# Tuning an antibody against an anti-sigma factor antagonist

The target is an anti-sigma factor antagonist from Planctomycetota: MPYSLSKHGAAVVAHLTGTVSGSDWVKLIDDLDELIGRGPSRVVLDLTDLESIDSSGLGSIVQLVSRCRMRGSAVGIANPNAFVTGVLEVTRLDQWIGVSKTVDQAIADVGMTS

The starting binder is an antibody Fv: VH: EVQLVESGGGLIQPGGSLRLSCAASGFDFDESFMSWVRQAPGKGLEWVSVIVTIDSAKYADSVKGRFTISRDNSKNTLYLQMSSLRAEDTAVYYCARLSSKTLSYWGQGTMVTVSS VL: DIQMTQSPFTLSASVGDRVTITCRASQSIRNYLNWYQQKPGKAPKLLIYAASSLQSGVPSRFSGSESGTDFTLTISSLQPEDFATYYCQQGYTLSFTFGQGTKVEIK

The predicted pose of the binder on its target:
Amino acid sequence: MPYSLSKHGAAVVAHLTGTVSGSDWVKLIDDLDELIGRGPSRVVLDLTDLESIDSSGLGSIVQLVSRCRMRGSAVGIANPNAFVTGVLEVTRLDQWIGVSKTVDQAIADVGMTS
Amino acid sequence: EVQLVESGGGLIQPGGSLRLSCAASGFDFDESFMSWVRQAPGKGLEWVSVIVTIDSAKYADSVKGRFTISRDNSKNTLYLQMSSLRAEDTAVYYCARLSSKTLSYWGQGTMVTVSS
Amino acid sequence: DIQMTQSPFTLSASVGDRVTITCRASQSIRNYLNWYQQKPGKAPKLLIYAASSLQSGVPSRFSGSESGTDFTLTISSLQPEDFATYYCQQGYTLSFTFGQGTKVEIK
């Protein structure tokens, strides 16, 4: 899974592309842990360029969100395509994780959950 | 080699019930989304249902409330439980693997005929 | 639901002809358009995904293109094994839909 991390004030944005393997998610989680450090943080998964998701990707999203919340971090999802939106809706993950149309909105939304 | 083999088709009266099976091999069934697509005789392809996880599925409006898709990952088997069958449900039913928004592998289908 | 309008319904052609089949989506679906070939008594076979990408093992005489919501399947030089029915399918949503099909027949 190609990804990049960037800081936007107190928020970290993870920009994901393509389709991902389980090992790529482990690497992403480790890189997030290094960037965020020990304190509570705000994380946005930018799915603008994510083409598709499979069952392993769903499990990895659940794992990432759970780890972030255990550390006191707020997590949001930005701009999934219609296919990924449908998957998040049918699994009800959209009810568990906040979903926004834009990265800026997702950043604002996770900022509200301190 | 990817294989999908449907079974359980047959002749049934309107209002009846039927369960279709699809045996899968040659790929990681647990990691795959699976779908049913049907084709009435002499007609085009119609999506029926997709299953994302054992607990998460979506249905076409024409079958919602009457059909239930399910899977048994321990047996690498996909199911379609059909009830309250109607004449318009008469079709060949295909099992297909959904990967990267495409139906890349299909079974050969099983025929369901709903007739008095 | 996203409607996929396919044309023509039937096309008569000779071996060696250039064949063009069109498919129009009722809304933007980006490039999430697939093409399938189906021969009588057989399951459909994926030919093209993402509007223009050839599936592995598909001959280079098949090509796909898009312009807005209009999508085209082209067979540059029709071969005897290409007489079949062709379907477009949108993969833009999880509730995907198919075009009505185009039967390519011997002239």

The site spans two stretches of the target. One runs from a loop carrying acidic E51 and D54 into a helix with S55, S56 and L58. The other is a largely hydrophobic helical surface made of A82, F83, G86, V87, V90 and T91.

Antibody residues are always marked heavy or light, and unmarked residues belong to the target. Numbering is sequential along each chain. All structures and binding effects here are model predictions, so experiments might show something different. Each trial mutates the best design so far, called the incumbent, and is compared with it.

## 1. What do heavy E31L and light L94F do?

Heavy E31 hydrogen-bonds to the S56 backbone but sits near the like charge of D54. Light L94 rests on F83, G86 and V87. Together the mutations are predicted to diminish binding sharply. No reliable pose emerges, leaving the cause unclear, and the starting design stays.

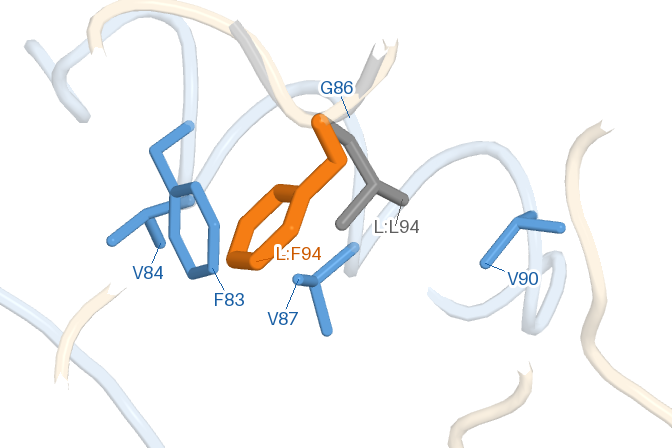
Light L94F is overlaid on the earlier pose near F83, G86 and V87, with the old side chain gray, the new one orange and target residues blue. Each close-up shows one of several predicted models, with close polar atoms joined by dashes; the text follows the consensus of the predictions, so the two can differ.

## 2. How do heavy V52A and heavy S56Y fare?

Both original residues touch V90. Heavy V52 also makes a backbone hydrogen bond to S55, while heavy S56 bonds to the V90 backbone and touches T91. Predicted binding diminishes greatly, and the pair is dropped. The model cannot place this variant with confidence, though tyrosine may be too long to replace serine's hydrogen bond.

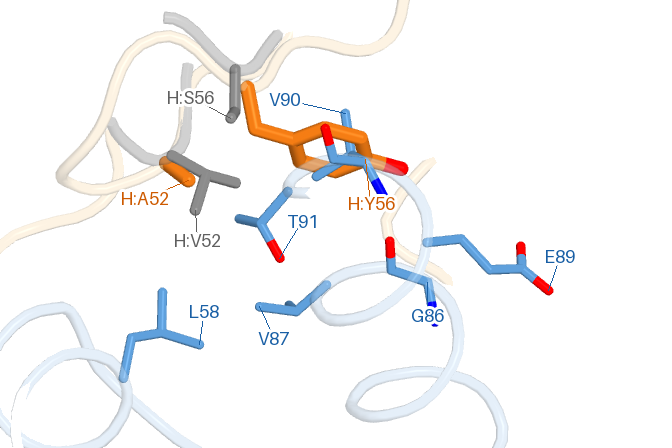
Heavy V52A and heavy S56Y are overlaid on the earlier pose near V87, V90 and T91.

## 3. What happens with heavy F33H and heavy S100H?

Heavy F33 spans both stretches of the site, touching D54, S55, L58, F83 and V87. Heavy S100 only grazes T19 and S52. The two histidines are predicted to diminish binding severely and are discarded. There is no dependable pose to inspect, but a smaller, polar ring plausibly suits the hydrophobic neighbors of heavy F33 poorly.

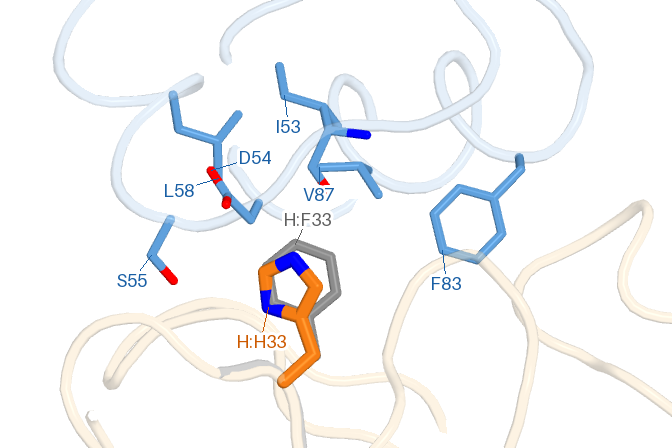
Heavy F33H is overlaid on the earlier pose among L58, F83 and V87.

## 4. What comes of heavy S32R and heavy S100G?

Both serines are peripheral: heavy S32 brushes S55, and heavy S100 skims T19 and S52. This pair is predicted to boost binding and enters the incumbent.

The new residues also make only faint contact. Elsewhere, heavy F33 gains packing against I53 and light F96 against F83, while light Y32 loses its hold on E51. Glycine may let the heavy CDR3 loop settle differently, though its effect cannot be separated from the arginine's.

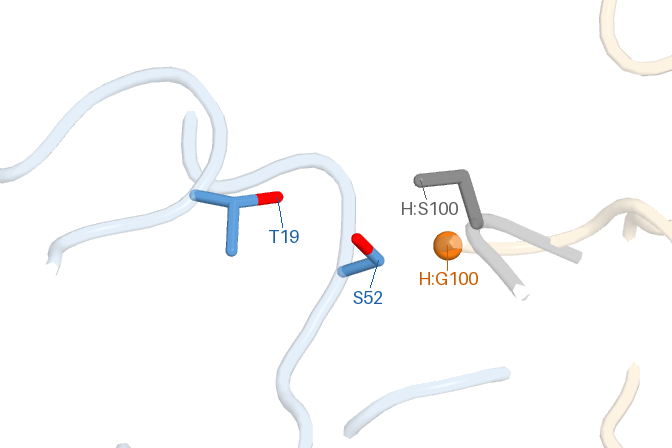
Heavy S100G is shown beside T19 and S52.

## 5. Where do heavy D30S, light N31K and light Y92H lead?

Heavy D30 grazes S55, and light N31 has no steady partner. Light Y92 lies against A82 and shares a backbone hydrogen bond with F83. Predicted binding gets a boost, so all three mutations carry forward.

Light K31 forms a salt bridge with E51, and light Y32 regains its contacts there. Light H92 and heavy S30 keep their predecessors' contacts. The new charge pair is the likeliest explanation, although it is not tested alone.

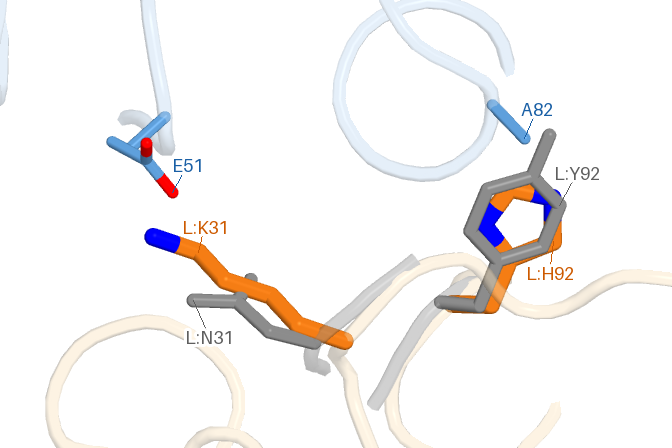
Light Y92H and light N31K appear with A82 and E51.

## 6. What is the effect of heavy E31S and light L94N?

In the incumbent, heavy E31 bonds backbone to backbone with S55, and light L94 covers F83, G86, V87 and V90. The mutations are predicted to diminish binding and are set aside.

Heavy S31 keeps the backbone bond. Light N94 adds hydrogen bonds to the F83 and V87 backbones but no longer packs against V87 or V90. Those bonds may not repay the lost hydrophobic contact.

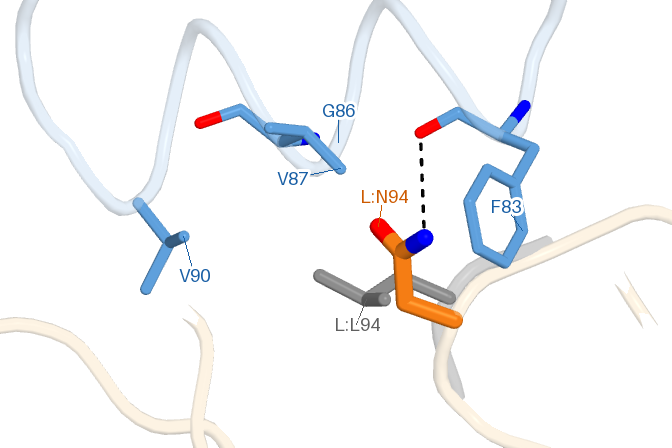
Light L94N faces F83, G86, V87 and V90.

## 7. How does the interface take heavy F33Y and light H92Y?

Heavy F33 sits among I53, D54, S55, L58, F83 and V87, while light H92 meets A82 and the F83 backbone. With both as tyrosine, modelled binding diminishes, and the incumbent stands.

Light Y92 makes the same contacts as histidine. Heavy Y33 hydrogen-bonds to the I53 backbone but loses packing against I53, S55 and L58, and heavy E31 loses its bond to S55. Accommodating the hydroxyl seems to disturb a close fit.

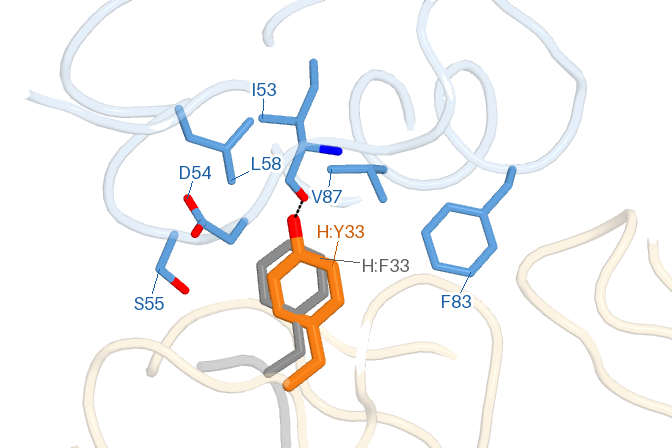
Heavy F33Y is shown with I53, S55, L58 and F83.

## 8. What follows from heavy S30T and heavy F33H?

Heavy S30 only skims S55, whereas heavy F33 lies at the center of the site. The combination is predicted to diminish binding steeply and is not kept.

Heavy T30 remains peripheral, but heavy H33 retains just a trace of contact with V87. The pose shifts, breaking the bonds from heavy K101 and light K31 to E51. As in trial 3, losing phenylalanine is the probable cause.

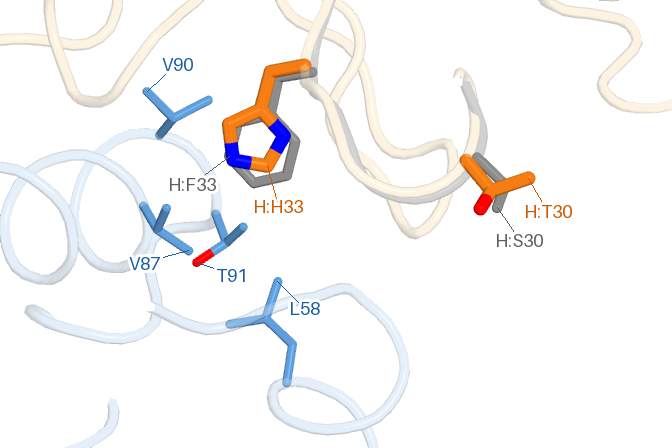
Heavy F33H and heavy S30T appear near L58, V87 and V90, with the old binder overlaid on the new pose.

## 9. What about heavy V52W and light T93S?

Heavy V52 rests against V90 and bonds to S55 through its backbone. Light T93 scarcely reaches A82 and F83. Predicted binding is greatly diminished, and neither mutation stays. No trustworthy pose results, but tryptophan may be too bulky here. Alongside the alanine in trial 2, this suggests a preference for a valine-sized residue.

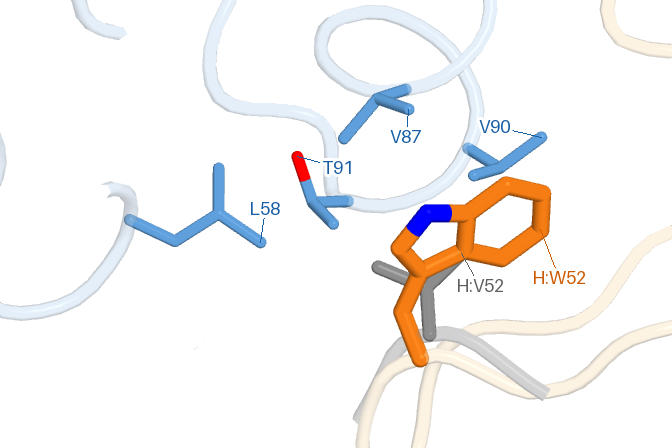
Heavy V52W is shown near L58, V87, V90 and T91.

## 10. How do heavy S56H, heavy L98V and heavy G100R play out?

Heavy S56 hydrogen-bonds to the V90 backbone, heavy L98 presses on F83, and heavy G100 brushes S52 and F83. The trio is predicted to diminish binding, so the incumbent remains.

Heavy H56 still touches V90 and T91 but lacks the hydrogen bond. The shorter heavy V98 hardly reaches F83, and heavy R100 only grazes T19 and S52. Either lost interaction could explain the decline.

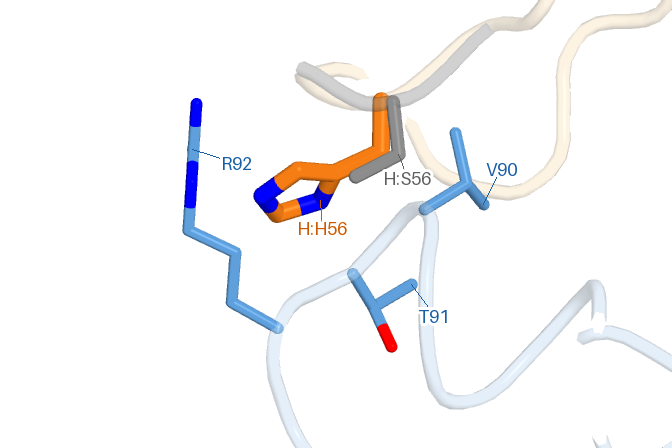
Heavy S56H appears beside V90, T91 and R92.

## 11. What changes with heavy E31M and heavy F33L?

Heavy E31 bonds to the S55 backbone, and heavy F33 bridges the two stretches of the site. These replacements diminish predicted binding and are left behind.

Heavy M31 keeps the bond and adds contact with S56. Heavy L33, however, packs against only D54 and S55. Hydrophobicity alone appears insufficient: reaching I53, L58, F83 and V87 together may take the broad phenyl ring.

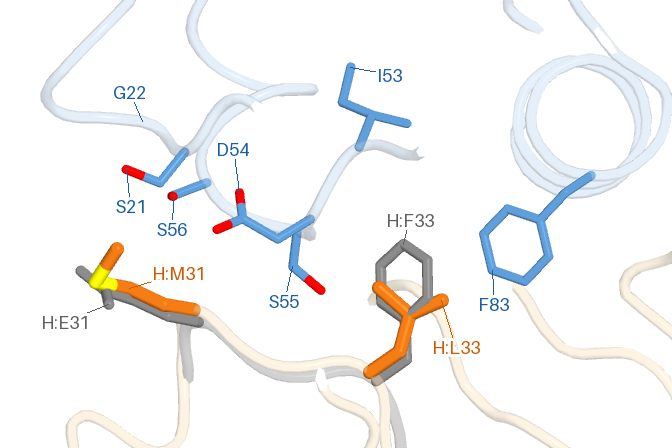
Heavy F33L and heavy E31M are shown with D54, S55, S56 and F83.

## 12. What do heavy K58A and light S95L bring?

Heavy K58 lies against V90, and light S95 makes no lasting target contact. The pair is predicted to boost binding and joins the incumbent.

Heavy A58 now hardly meets V90, and light L95 has no steady target partner either. The contacts do not explain the gain.

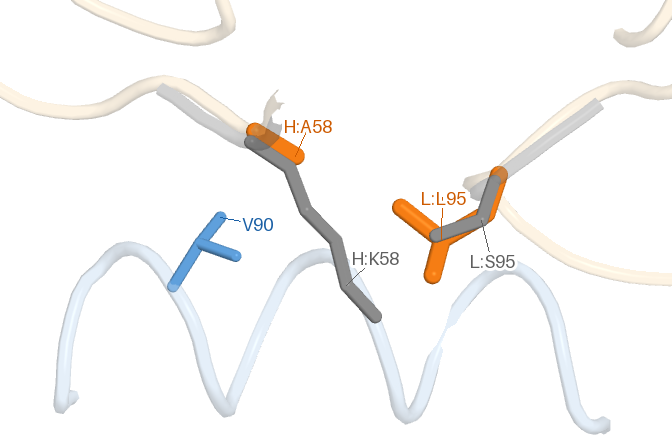
Heavy K58A and light S95L are shown with V90.

## 13. How does the design respond to heavy F33K, light K31Y and light L94V?

Heavy F33 and light L94 both cover F83 and V87, while light K31 pairs with E51. Binding is predicted to diminish drastically, and the variant is dropped. Its pose is uncertain, but placing a charge among hydrophobic residues, removing a salt bridge and shortening the leucine could each contribute.

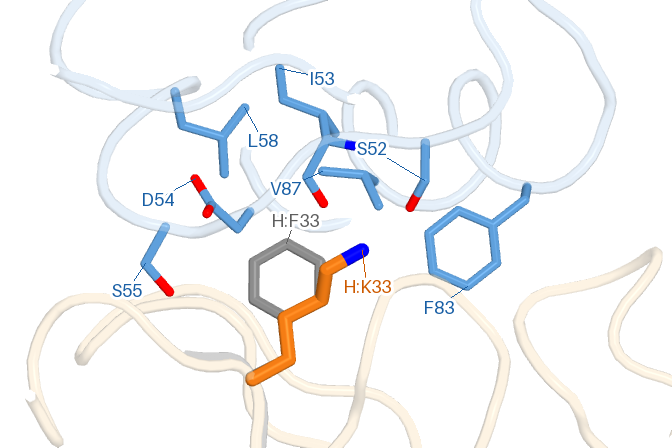
Heavy F33K is overlaid on the earlier pose near D54, L58, F83 and V87.

## 14. What results from light Y32F and light T93R?

Light Y32 leans on E51, and light T93 sits at the fringe of A82 and F83. The mutations are predicted to diminish binding by a wide margin, leaving the incumbent in place.

Light F32 now touches F83. Light R93 gains a salt bridge to E89, a backbone bond with A82 and contact with G86, and heavy K101 forms a salt bridge with E51. Yet F83 loses its backbone bond to light H92 and its packing with light F96. That arrangement around F83 may matter more than the added charge pairs.

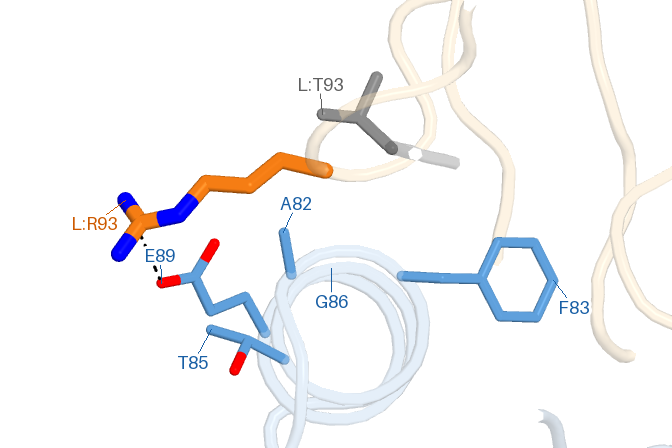
Light T93R appears with A82, F83, G86 and E89.

## 15. How do heavy R32Y and light T93M compare with the incumbent?

Heavy R32 makes glancing contact with S55, as light T93 does with A82 and F83. Computed binding diminishes, and both mutations are discarded. The new residues graze the same partners, so the contacts offer no explanation.

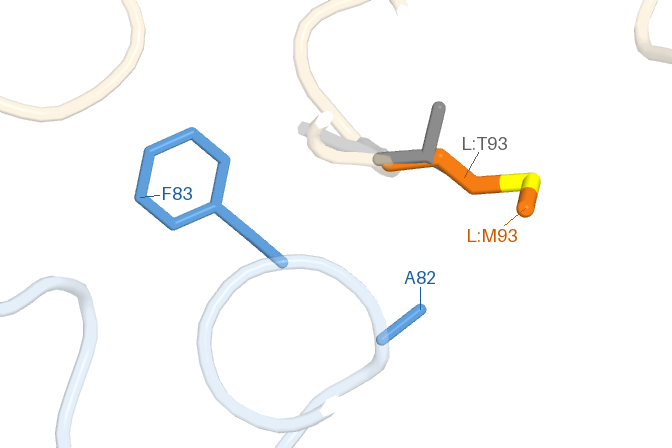
Light T93M is shown beside A82 and F83.

## 16. What happens with light L94Y and light F96V?

Light L94 lies along F83, G86, V87 and V90, and light F96 rests against F83. This pair is predicted to diminish binding greatly and is not adopted.

Light Y94 keeps leucine's partners, but light V96 loses steady contact with the target, and heavy F33 slips off I53. Removing an aromatic neighbor of F83 is a plausible cause, though the bulkier tyrosine may share the blame.

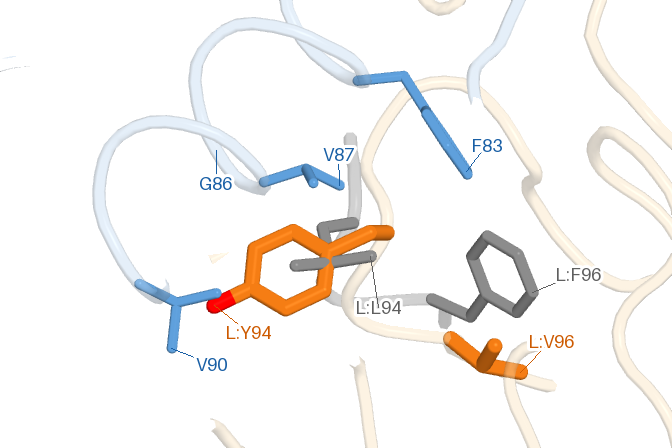
Light L94Y and light F96V face F83, G86, V87 and V90.

## What this target wants from a binder

The best design comes from trial 12 and is predicted to bind far better than the start. It carries heavy D30S, S32R, K58A and S100G, together with light N31K, Y92H and S95L.

Its sequence is: VH: EVQLVESGGGLIQPGGSLRLSCAASGFDFSERFMSWVRQAPGKGLEWVSVIVTIDSAAYADSVKGRFTISRDNSKNTLYLQMSSLRAEDTAVYYCARLSGKTLSYWGQGTMVTVSS VL: DIQMTQSPFTLSASVGDRVTITCRASQSIRKYLNWYQQKPGKAPKLLIYAASSLQSGVPSRFSGSESGTDFTLTISSLQPEDFATYYCQQGHTLLFTFGQGTKVEIK

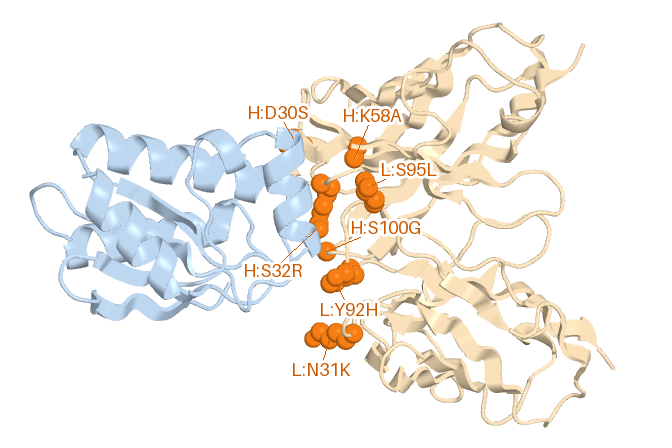
The final complex shows the target in pale blue and the binder in pale orange, with side chains that differ from the start as orange spheres.

Every trial combines mutations, so preferences at single positions are inferences. The predictions most consistently favor a closely fitted hydrophobic center around F83, V87 and V90. Phenylalanine at heavy 33 links the two stretches of the site, leucine at light 94 lies along the helix, and valine at heavy 52 meets V90. Heavy L98 and light F96 supply nonpolar side chains long enough to reach F83.

Around that center, the predictions favor well-placed polar groups: lysine at light 31 for the charge of E51, light Y32 beside it, heavy K101 at the E51 backbone, and a small serine at heavy 56 for the V90 backbone. The backbones of heavy E31 and heavy V52 hold S55, and that of light H92 holds F83. Small residues at heavy 58 and heavy 100 accompany predicted gains, for less clear reasons.

The predictions argue against replacing heavy F33, even with tyrosine or leucine, and against resizing heavy V52 or light L94. They also discourage adding hydrogen bonds or salt bridges at the expense of the packing around F83 and V87.